# Substitutions in a minibinder against GreA

The target is transcription elongation factor GreA from the SAR202 cluster.

Target sequence: MAEPTYLTSEGLAKLREEAEVFRTARRQGVAARIQRANSIGGTVDNAEYEEAKKEQAFIEGHILDLAKIINNAKIIDTSRKPSGVVQIGSKVKVLNQNKNIQVVYQILGSPETNPSKGRISNLSPIGSALLGKQIGDVAVVQVPAGTINLEILEIK

Starting binder: SPRAEYELFLSNMGYDDEAIDEFLRELRKMSEEERERKLRKLLRYFGVVDEEVIEEFIEEVMEELR

The predicted pose of the binder on its target:
């Protein structure tokens, strides 16, 4: 069974908008590029034709990828009451015991991930380690930089 | 003083200041093509798929290495 992609309603709307741009403007643009490469006067620009065909394959592949995400999306209900357990959508304040600093993470689906904003994927090492934890728990996480210990201070 | 967004990215992913310095030192040994491949692999590992986010991170890191 394929894993669902978790999204906020805003995130799903953004993906639908991106898919529409690809299905219209990008697809039309590459079709015109292919037509020009088959040039008037009977001469084919084989290099430009091959480059345009590669771009077309990328565009069509991206459309299919977006369609899969959109069709398998599960909406995160951000209006629900805070839980005592970390869930997808939760904002989690942790103490990073290695650096002795507090960090706030929000656990979201991969399409809405931006670590510089504290938005982490439910599938990432940190996100997956925080899921299911309660206040007072310590998540021990393996990341490329080493092992980090994250104490759950607050769940919203 | 405010940290650069790439530093905050790495910090939020568990890099302390020494780990960030070492990360940058290792990248400096690589070609630009190798750097981009390594940075994209790191971002995929942390589940970052939004190309706009990816490009902003890569651009910031490349600027720091210049």
């Amino acid at each position: 069974m394929a894993e669902p992609t978790y999204l906020t309603s805003e995130g799903l709307a953004k993906l639908r908008e991106e898919a529409e741009v690809f299905r219209t403007a990008r697809r039309q643009g590459v079709a015109a590029r292919i037509q020009r490469a088959n040039s008037i006067g009977g001469t084919v620009d084989n290099a430009e034709y091959e480059e345009a065909k590669k771009e077309q394959a990328f565009i069509e592949g991206h459309i299919l990828d977006l369609a899969k995400i959109i069709n398998n999306a599960k909406i995160i209900d951000t209006s629900r009451k805070p839980s005592g357990v970390v869930q997808i959508g939760s904002k989690v304040k942790v103490l990073n015991q290695n650096k002795n600093i507090q960090v706030v993470y929000q656990i979201l689906g991969s399409p809405e991930t931006n670590p510089s904003k504290g938005r982490i994927s439910n599938l990432s090492p940190i996100g997956s380690a925080l899921l299911g934890k309660q206040i007072g728990d310590v998540a021990v996480v393996q990341v490329p930089a080493g092992t980090i210990n994250l104490e759950i201070l607050e769940i919203k | 003083s405010p940290r650069a967004e790439y530093e905050l990215f790495l910090s939020n992913m568990g890099y302390d200041d020494e780990a960030i310095d070492e990360f940058l030192r290792e990248l400096r040994k690589m070609s630009e093509e190798e750097r981009e491949r390594k940075l994209r692999k790191l971002l995929r590992y942390f589940g970052v798929v939004d190309e706009e986010v990816i490009e902003e991170f890569i651009e910031e890191v490349m600027e720091e290495l210049r």

All structures and binding effects here are model predictions, and experiments might show something different.

## The binder's first helix and its loops

Would the binder bind better or worse after L8Y and V48E, which replace a leucine resting on target Ser116 and a valine resting on target Pro115?

Much worse, by prediction, with no reliable bound structure. A charged glutamate probably suits the nonpolar proline ring poorly, though the bulkier tyrosine could also be responsible. The starting design remains the running best.

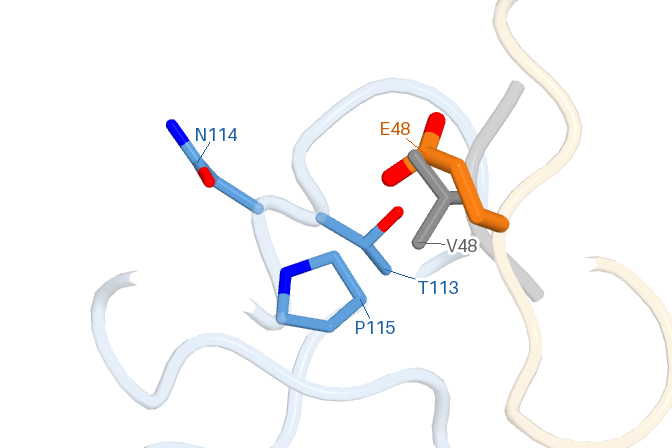
V48E beside target Thr113, Asn114 and Pro115, with the old side chain gray, the new one orange and target residues blue. These views use one predicted model apiece and draw its polar contacts as dashes; the text follows the consensus of the predictions, so the two can differ.

Do Y15N and D50E reduce predicted affinity, given that binder Tyr15 lies against target Ala145 and binder Asp50 grazes target Pro111?

Yes, sharply, and the binder finds no convincing placement. Asparagine may be too small and polar to cover the alanine, but this trial cannot separate the two changes.

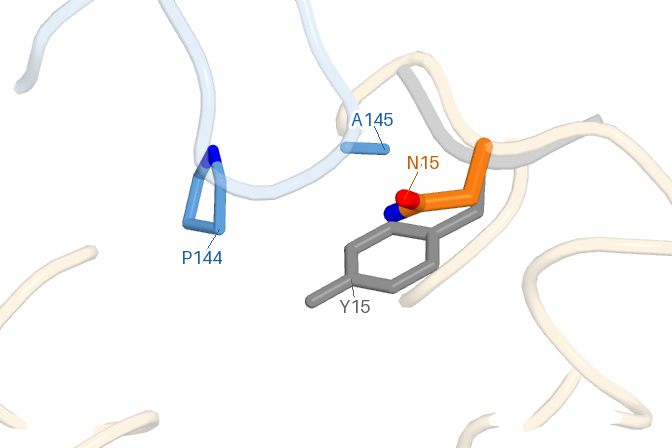
Y15N near target Pro144 and Ala145.

Is V49G, which removes a loop side chain packed against target Ser110, a predicted gain-of-affinity substitution?

Yes, modelled affinity improves, and this becomes the running best. Binder Gly49 forms a backbone-to-backbone hydrogen bond with target Ser110, which seems more useful than the valine's packing. Binder Met13 also shifts from target Ile126 to Ile120, and binder Phe46 leaves target Val143.

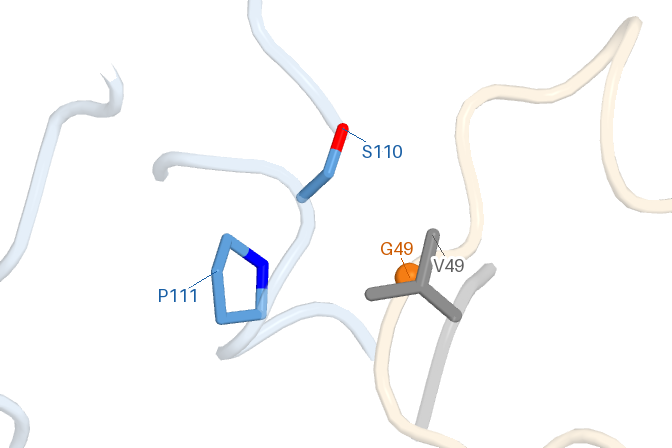
V49G near target Ser110 and Pro111.

Would binding be better or worse after Y15M and L42I, where the tyrosine covers target Ala145 and the leucine only brushes target Pro144?

Far worse, the prediction says. The methionine merely grazes target Lys99 and Ala145, the isoleucine makes no lasting contact, and binder Tyr45 comes off target Pro144. Losing the broad aromatic ring may matter, although the isoleucine could also disturb its helix.

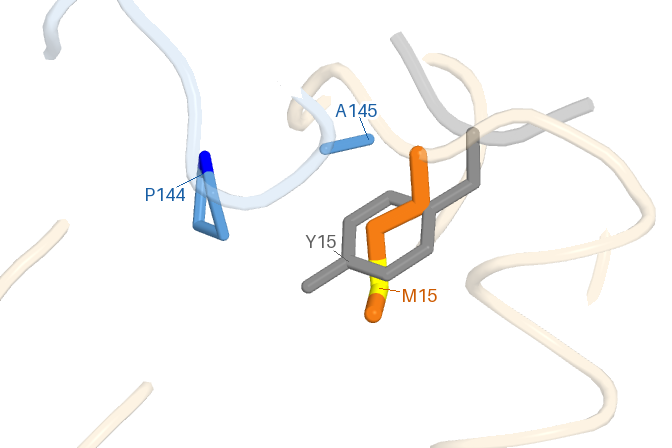
Y15M near target Pro144 and Ala145.

## The patch around target Pro115 and Ser116

Do E5K and F9L lower computed affinity, when binder Glu5 hydrogen-bonds to target Ser116 and binder Phe9 sits on target Pro115 and Ser116?

Yes, they lower it. The lysine loses the hydrogen bond and hardly reaches the serine, while the leucine keeps both of the phenylalanine's contacts. Either change could carry the cost.

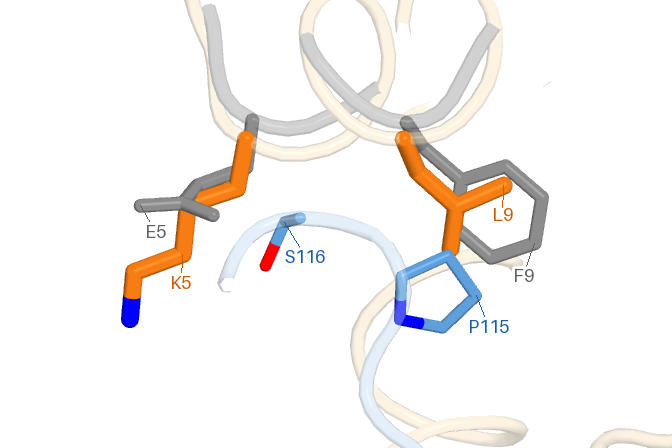
F9L and E5K beside target Pro115 and Ser116.

Is F9L alone, at that same contact with target Pro115 and Ser116, expected to gain affinity?

No, predicted affinity falls, so the leucine is enough to do harm. It touches the same residues, but binder Ser11 and Asn12 lose their hydrogen bonds to target Lys99 and Tyr105, and binder Gly14 gains one to target Ala145. Leucine's branched shape may fit less well, though the contacts leave the cause uncertain.

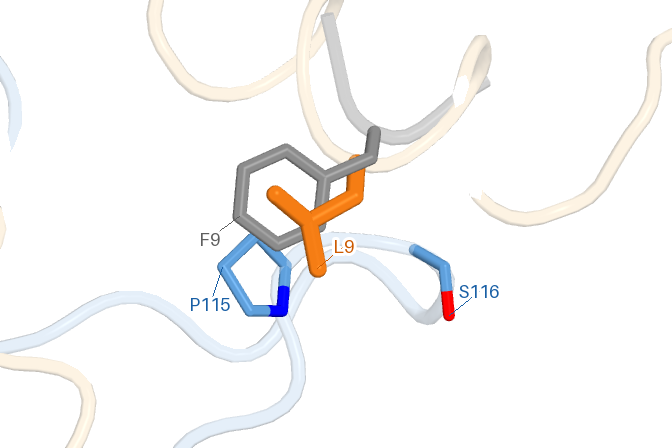
F9L beside target Pro115 and Ser116.

## The binder's loop and neighboring helices

Would the binder fare better or worse with D50S, at an aspartate that skims target Ser110, Pro111 and Thr113?

Neither: predicted binding is similar, and the running best stays. Serine skims the same residues, suggesting that the negative charge contributes little.

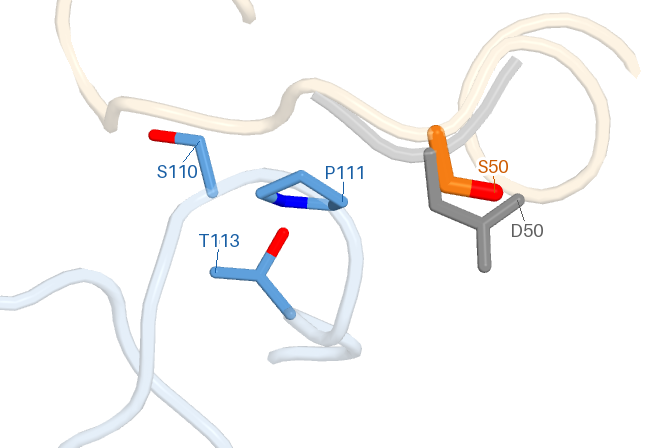
D50S near target Ser110, Pro111 and Thr113.

Do F9M and F46K reduce modelled affinity by replacing the rings on target Pro115 and Ser116 and on target Pro144, respectively?

Yes, greatly, and no dependable complex emerges. Putting a charged lysine against a nonpolar proline is a plausible cause, though this pair alone cannot establish it.

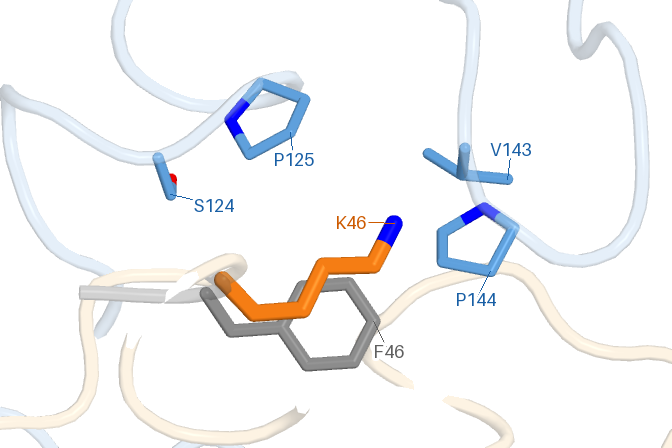
F46K, laid onto the earlier design's pose, near target Ser124, Pro125, Val143 and Pro144.

Is V53N, at a fourth-helix valine packed against target Asn114, a gain-of-affinity substitution in the prediction?

No, computed affinity drops steeply. The asparagine hydrogen-bonds to the backbone of target Thr113, and binder Asn12 and Tyr15 gain hydrogen bonds too, but the packing on target Asn114 is gone. The new bonds apparently cannot replace a snug nonpolar fit, perhaps because polar groups must shed water to form them.

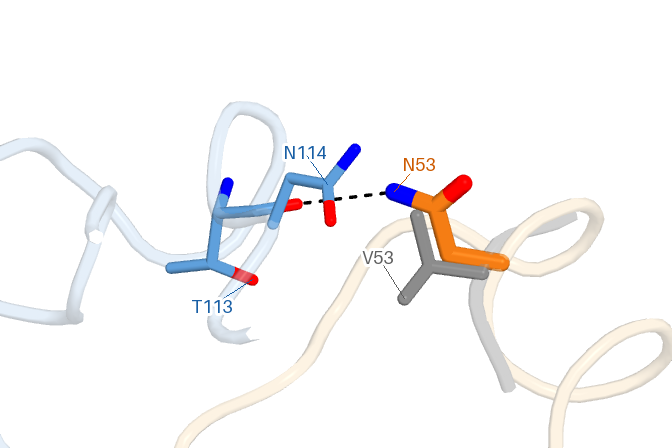
V53N near target Thr113 and Asn114.

## Contacts from target Ser110 to Ala145

Would binding be better or worse after M13L and G49T, with binder Met13 touching target Pro115 and Ile120 and binder Gly49 bonded to target Ser110?

Neither, it is predicted to be similar, and the pair is not kept. The leucine holds target Pro115 but not Ile120. The threonine packs on target Ser110 and hydrogen-bonds to its backbone, so a side chain seems acceptable here when a bond to that serine survives.

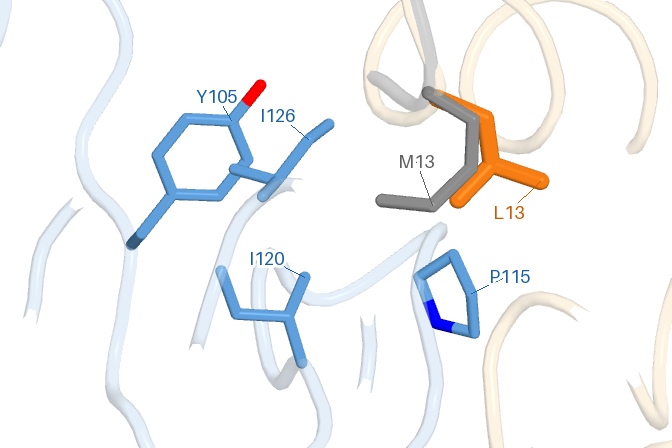
M13L among target Tyr105, Pro115, Ile120 and Ile126.

Do Y15R and G47T reduce expected affinity, where the tyrosine rests on target Ala145 and the glycine's backbone hydrogen-bonds to target Ser110?

Yes, severely, leaving no trustworthy binding arrangement. Every replacement of binder Tyr15 has accompanied a large predicted loss, which suggests the ring matters, but each came with a second substitution. Here the branched threonine might also strain the loop.

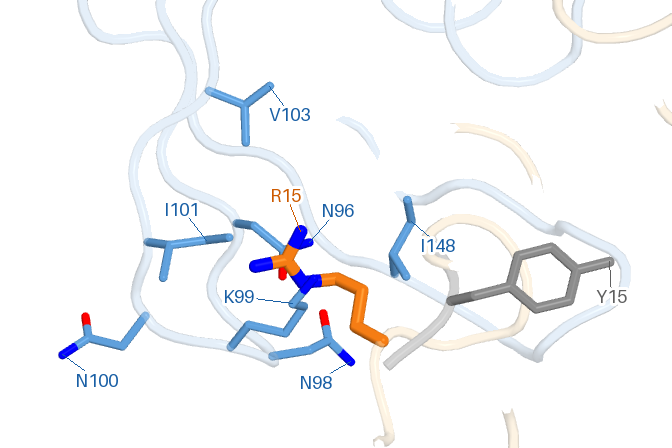
Y15R, laid onto the earlier design's pose, near target Asn98, Lys99, Val103 and Ile148.

Are F46T and G49S, at the ring on target Pro144 and the glycine bonded to target Ser110, predicted to gain affinity?

No, they reduce it. The new serine keeps the backbone bond and adds packing and another hydrogen bond to target Ser110. The threonine leaves target Pro144 and only skirts target Thr113, Ser121 and Ser124, making lost hydrophobic coverage the likelier cause.

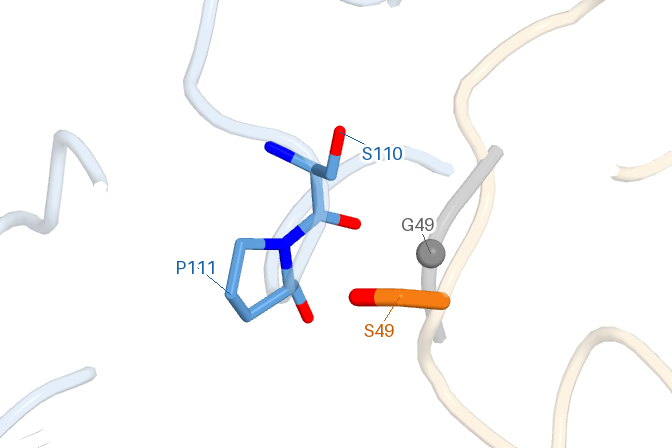
G49S near target Ser110 and Pro111.

Would the binder do better or worse with L42V and V48Y, replacing a light touch on target Pro144 and close packing on target Pro115?

Much worse, according to the prediction, which gives no credible bound structure. Tyrosine may be too large for the valine's space, or the change at binder position 42 may weaken the fold. Neither is tested alone.

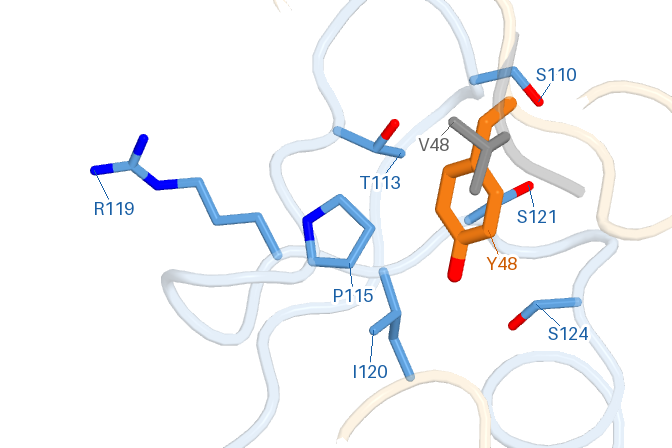
V48Y near target Ser110, Thr113, Pro115 and Ile120.

Do F9M and E56K reduce predicted affinity, given that binder Phe9 lies on target Pro115 and Ser116 while binder Glu56 has no stable target contact?

No, they leave it about as is, and the running best stays. The methionine keeps both contacts, and the lysine makes none. This points to F46K as the main trouble in the earlier pair with F9M. The hydrogen bonds to target Lys99 and Tyr105 that vanished with F9L vanish here too, so their loss does not explain that result.

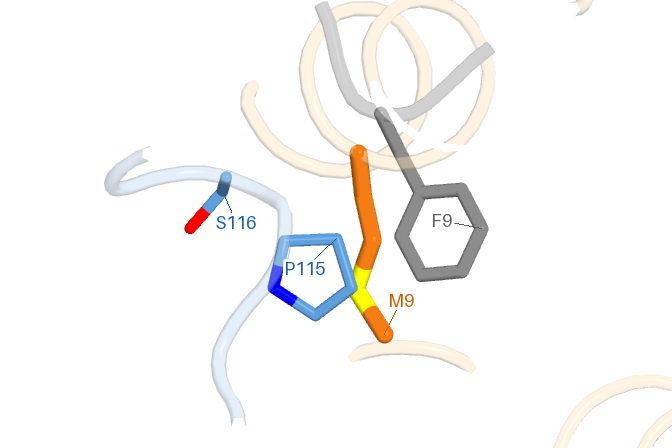
F9M beside target Pro115 and Ser116.

## Target Leu123, the Pro115 patch and nearby surfaces

Are G47H and D50N predicted gain-of-affinity substitutions, where the glycine's backbone bonds to target Ser110 and the aspartate brushes target Ser110, Pro111 and Thr113?

Yes, modelled affinity improves, and both enter the running best. The histidine keeps the backbone bond and packs on target Leu123, while the asparagine hydrogen-bonds to the backbone of target Thr113. Binder Gly49 also bonds to that threonine, and binder Phe46 regains target Val143. The loop appears to gain contacts without giving up its anchors, though the credit cannot be divided.

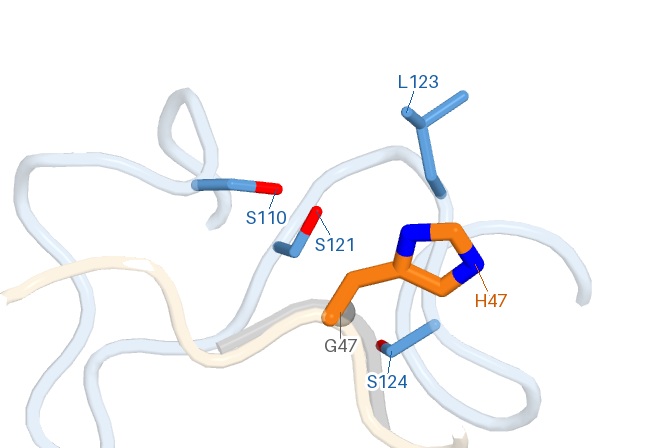
G47H near target Ser110, Ser121, Leu123 and Ser124.

Would binding be better or worse after M13L alone, at the methionine touching target Pro115 and Ile120?

Neither, it should be similar by prediction, so the methionine stays. Leucine retains only the proline contact, and the salt bridge from binder Glu5 to target Lys117 disappears. Neither that bridge nor the contact with target Ile120 seems essential.

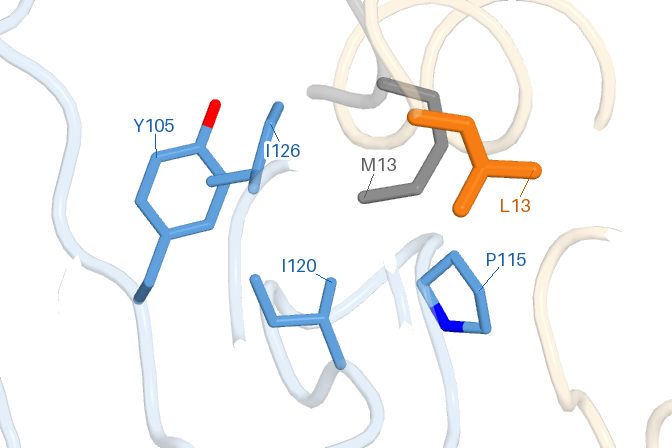
M13L among target Tyr105, Pro115, Ile120 and Ile126.

Do F9T and E51Y reduce computed affinity, when binder Phe9 rests on target Pro115 and binder Glu51 has no settled contact?

No, they raise it, and both are kept. The threonine stays against target Pro115 and hydrogen-bonds to the backbone of target Ser116. The tyrosine reaches a new patch, packing on target Phe58 and His62, although binder Glu5 loses its salt bridge. Either the added hydrogen bond or the aromatic packing could account for the gain.

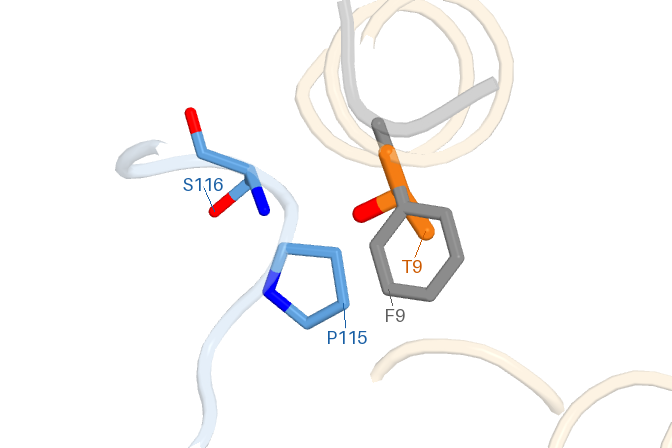
F9T beside target Pro115 and Ser116.

## What this target wants from a binder

The overall best design carries F9T, G47H, V49G, D50N and E51Y, and is predicted to bind far better than the start.

Final binder: SPRAEYELTLSNMGYDDEAIDEFLRELRKMSEEERERKLRKLLRYFHVGNYEVIEEFIEEVMEELR

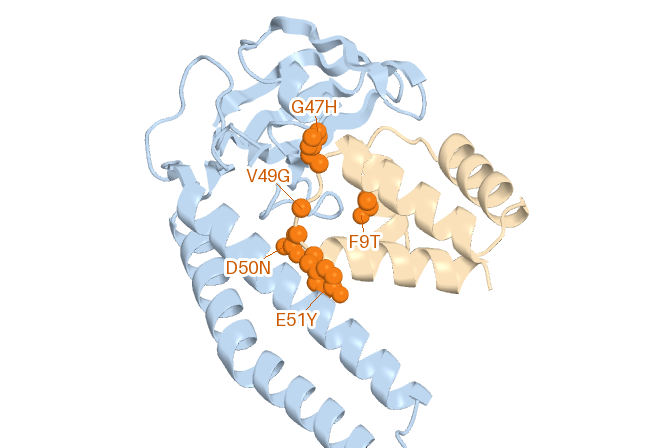
The final complex, with the target pale blue, the binder pale orange and the side chains that differ from the start as orange spheres.

The predictions favor nonpolar cover for the target's prolines and their neighbors. Binder Val48 and Met13 (or leucine) sit on target Pro115, and binder Val53 sits on target Asn114. Aromatic binder residues Tyr15, Tyr45 and Phe46 cover the surface around target Pro125, Pro144 and Ala145.

They also favor a binder loop that hydrogen-bonds to target Ser110 and Thr113, with glycine at position 49, or possibly threonine, flanked by the jointly introduced His47 and Asn50. Binder Thr9 and Tyr51 are likewise favored as a pair, supplying a small hydrogen-bonding side chain at target Ser116 and a ring for target Phe58 and His62.

The clearest changes to avoid are asparagine at binder position 53 and leucine at 9. Paired trials also argue, less firmly, against removing the rings at binder positions 15 and 46, or putting charge or bulk at 48.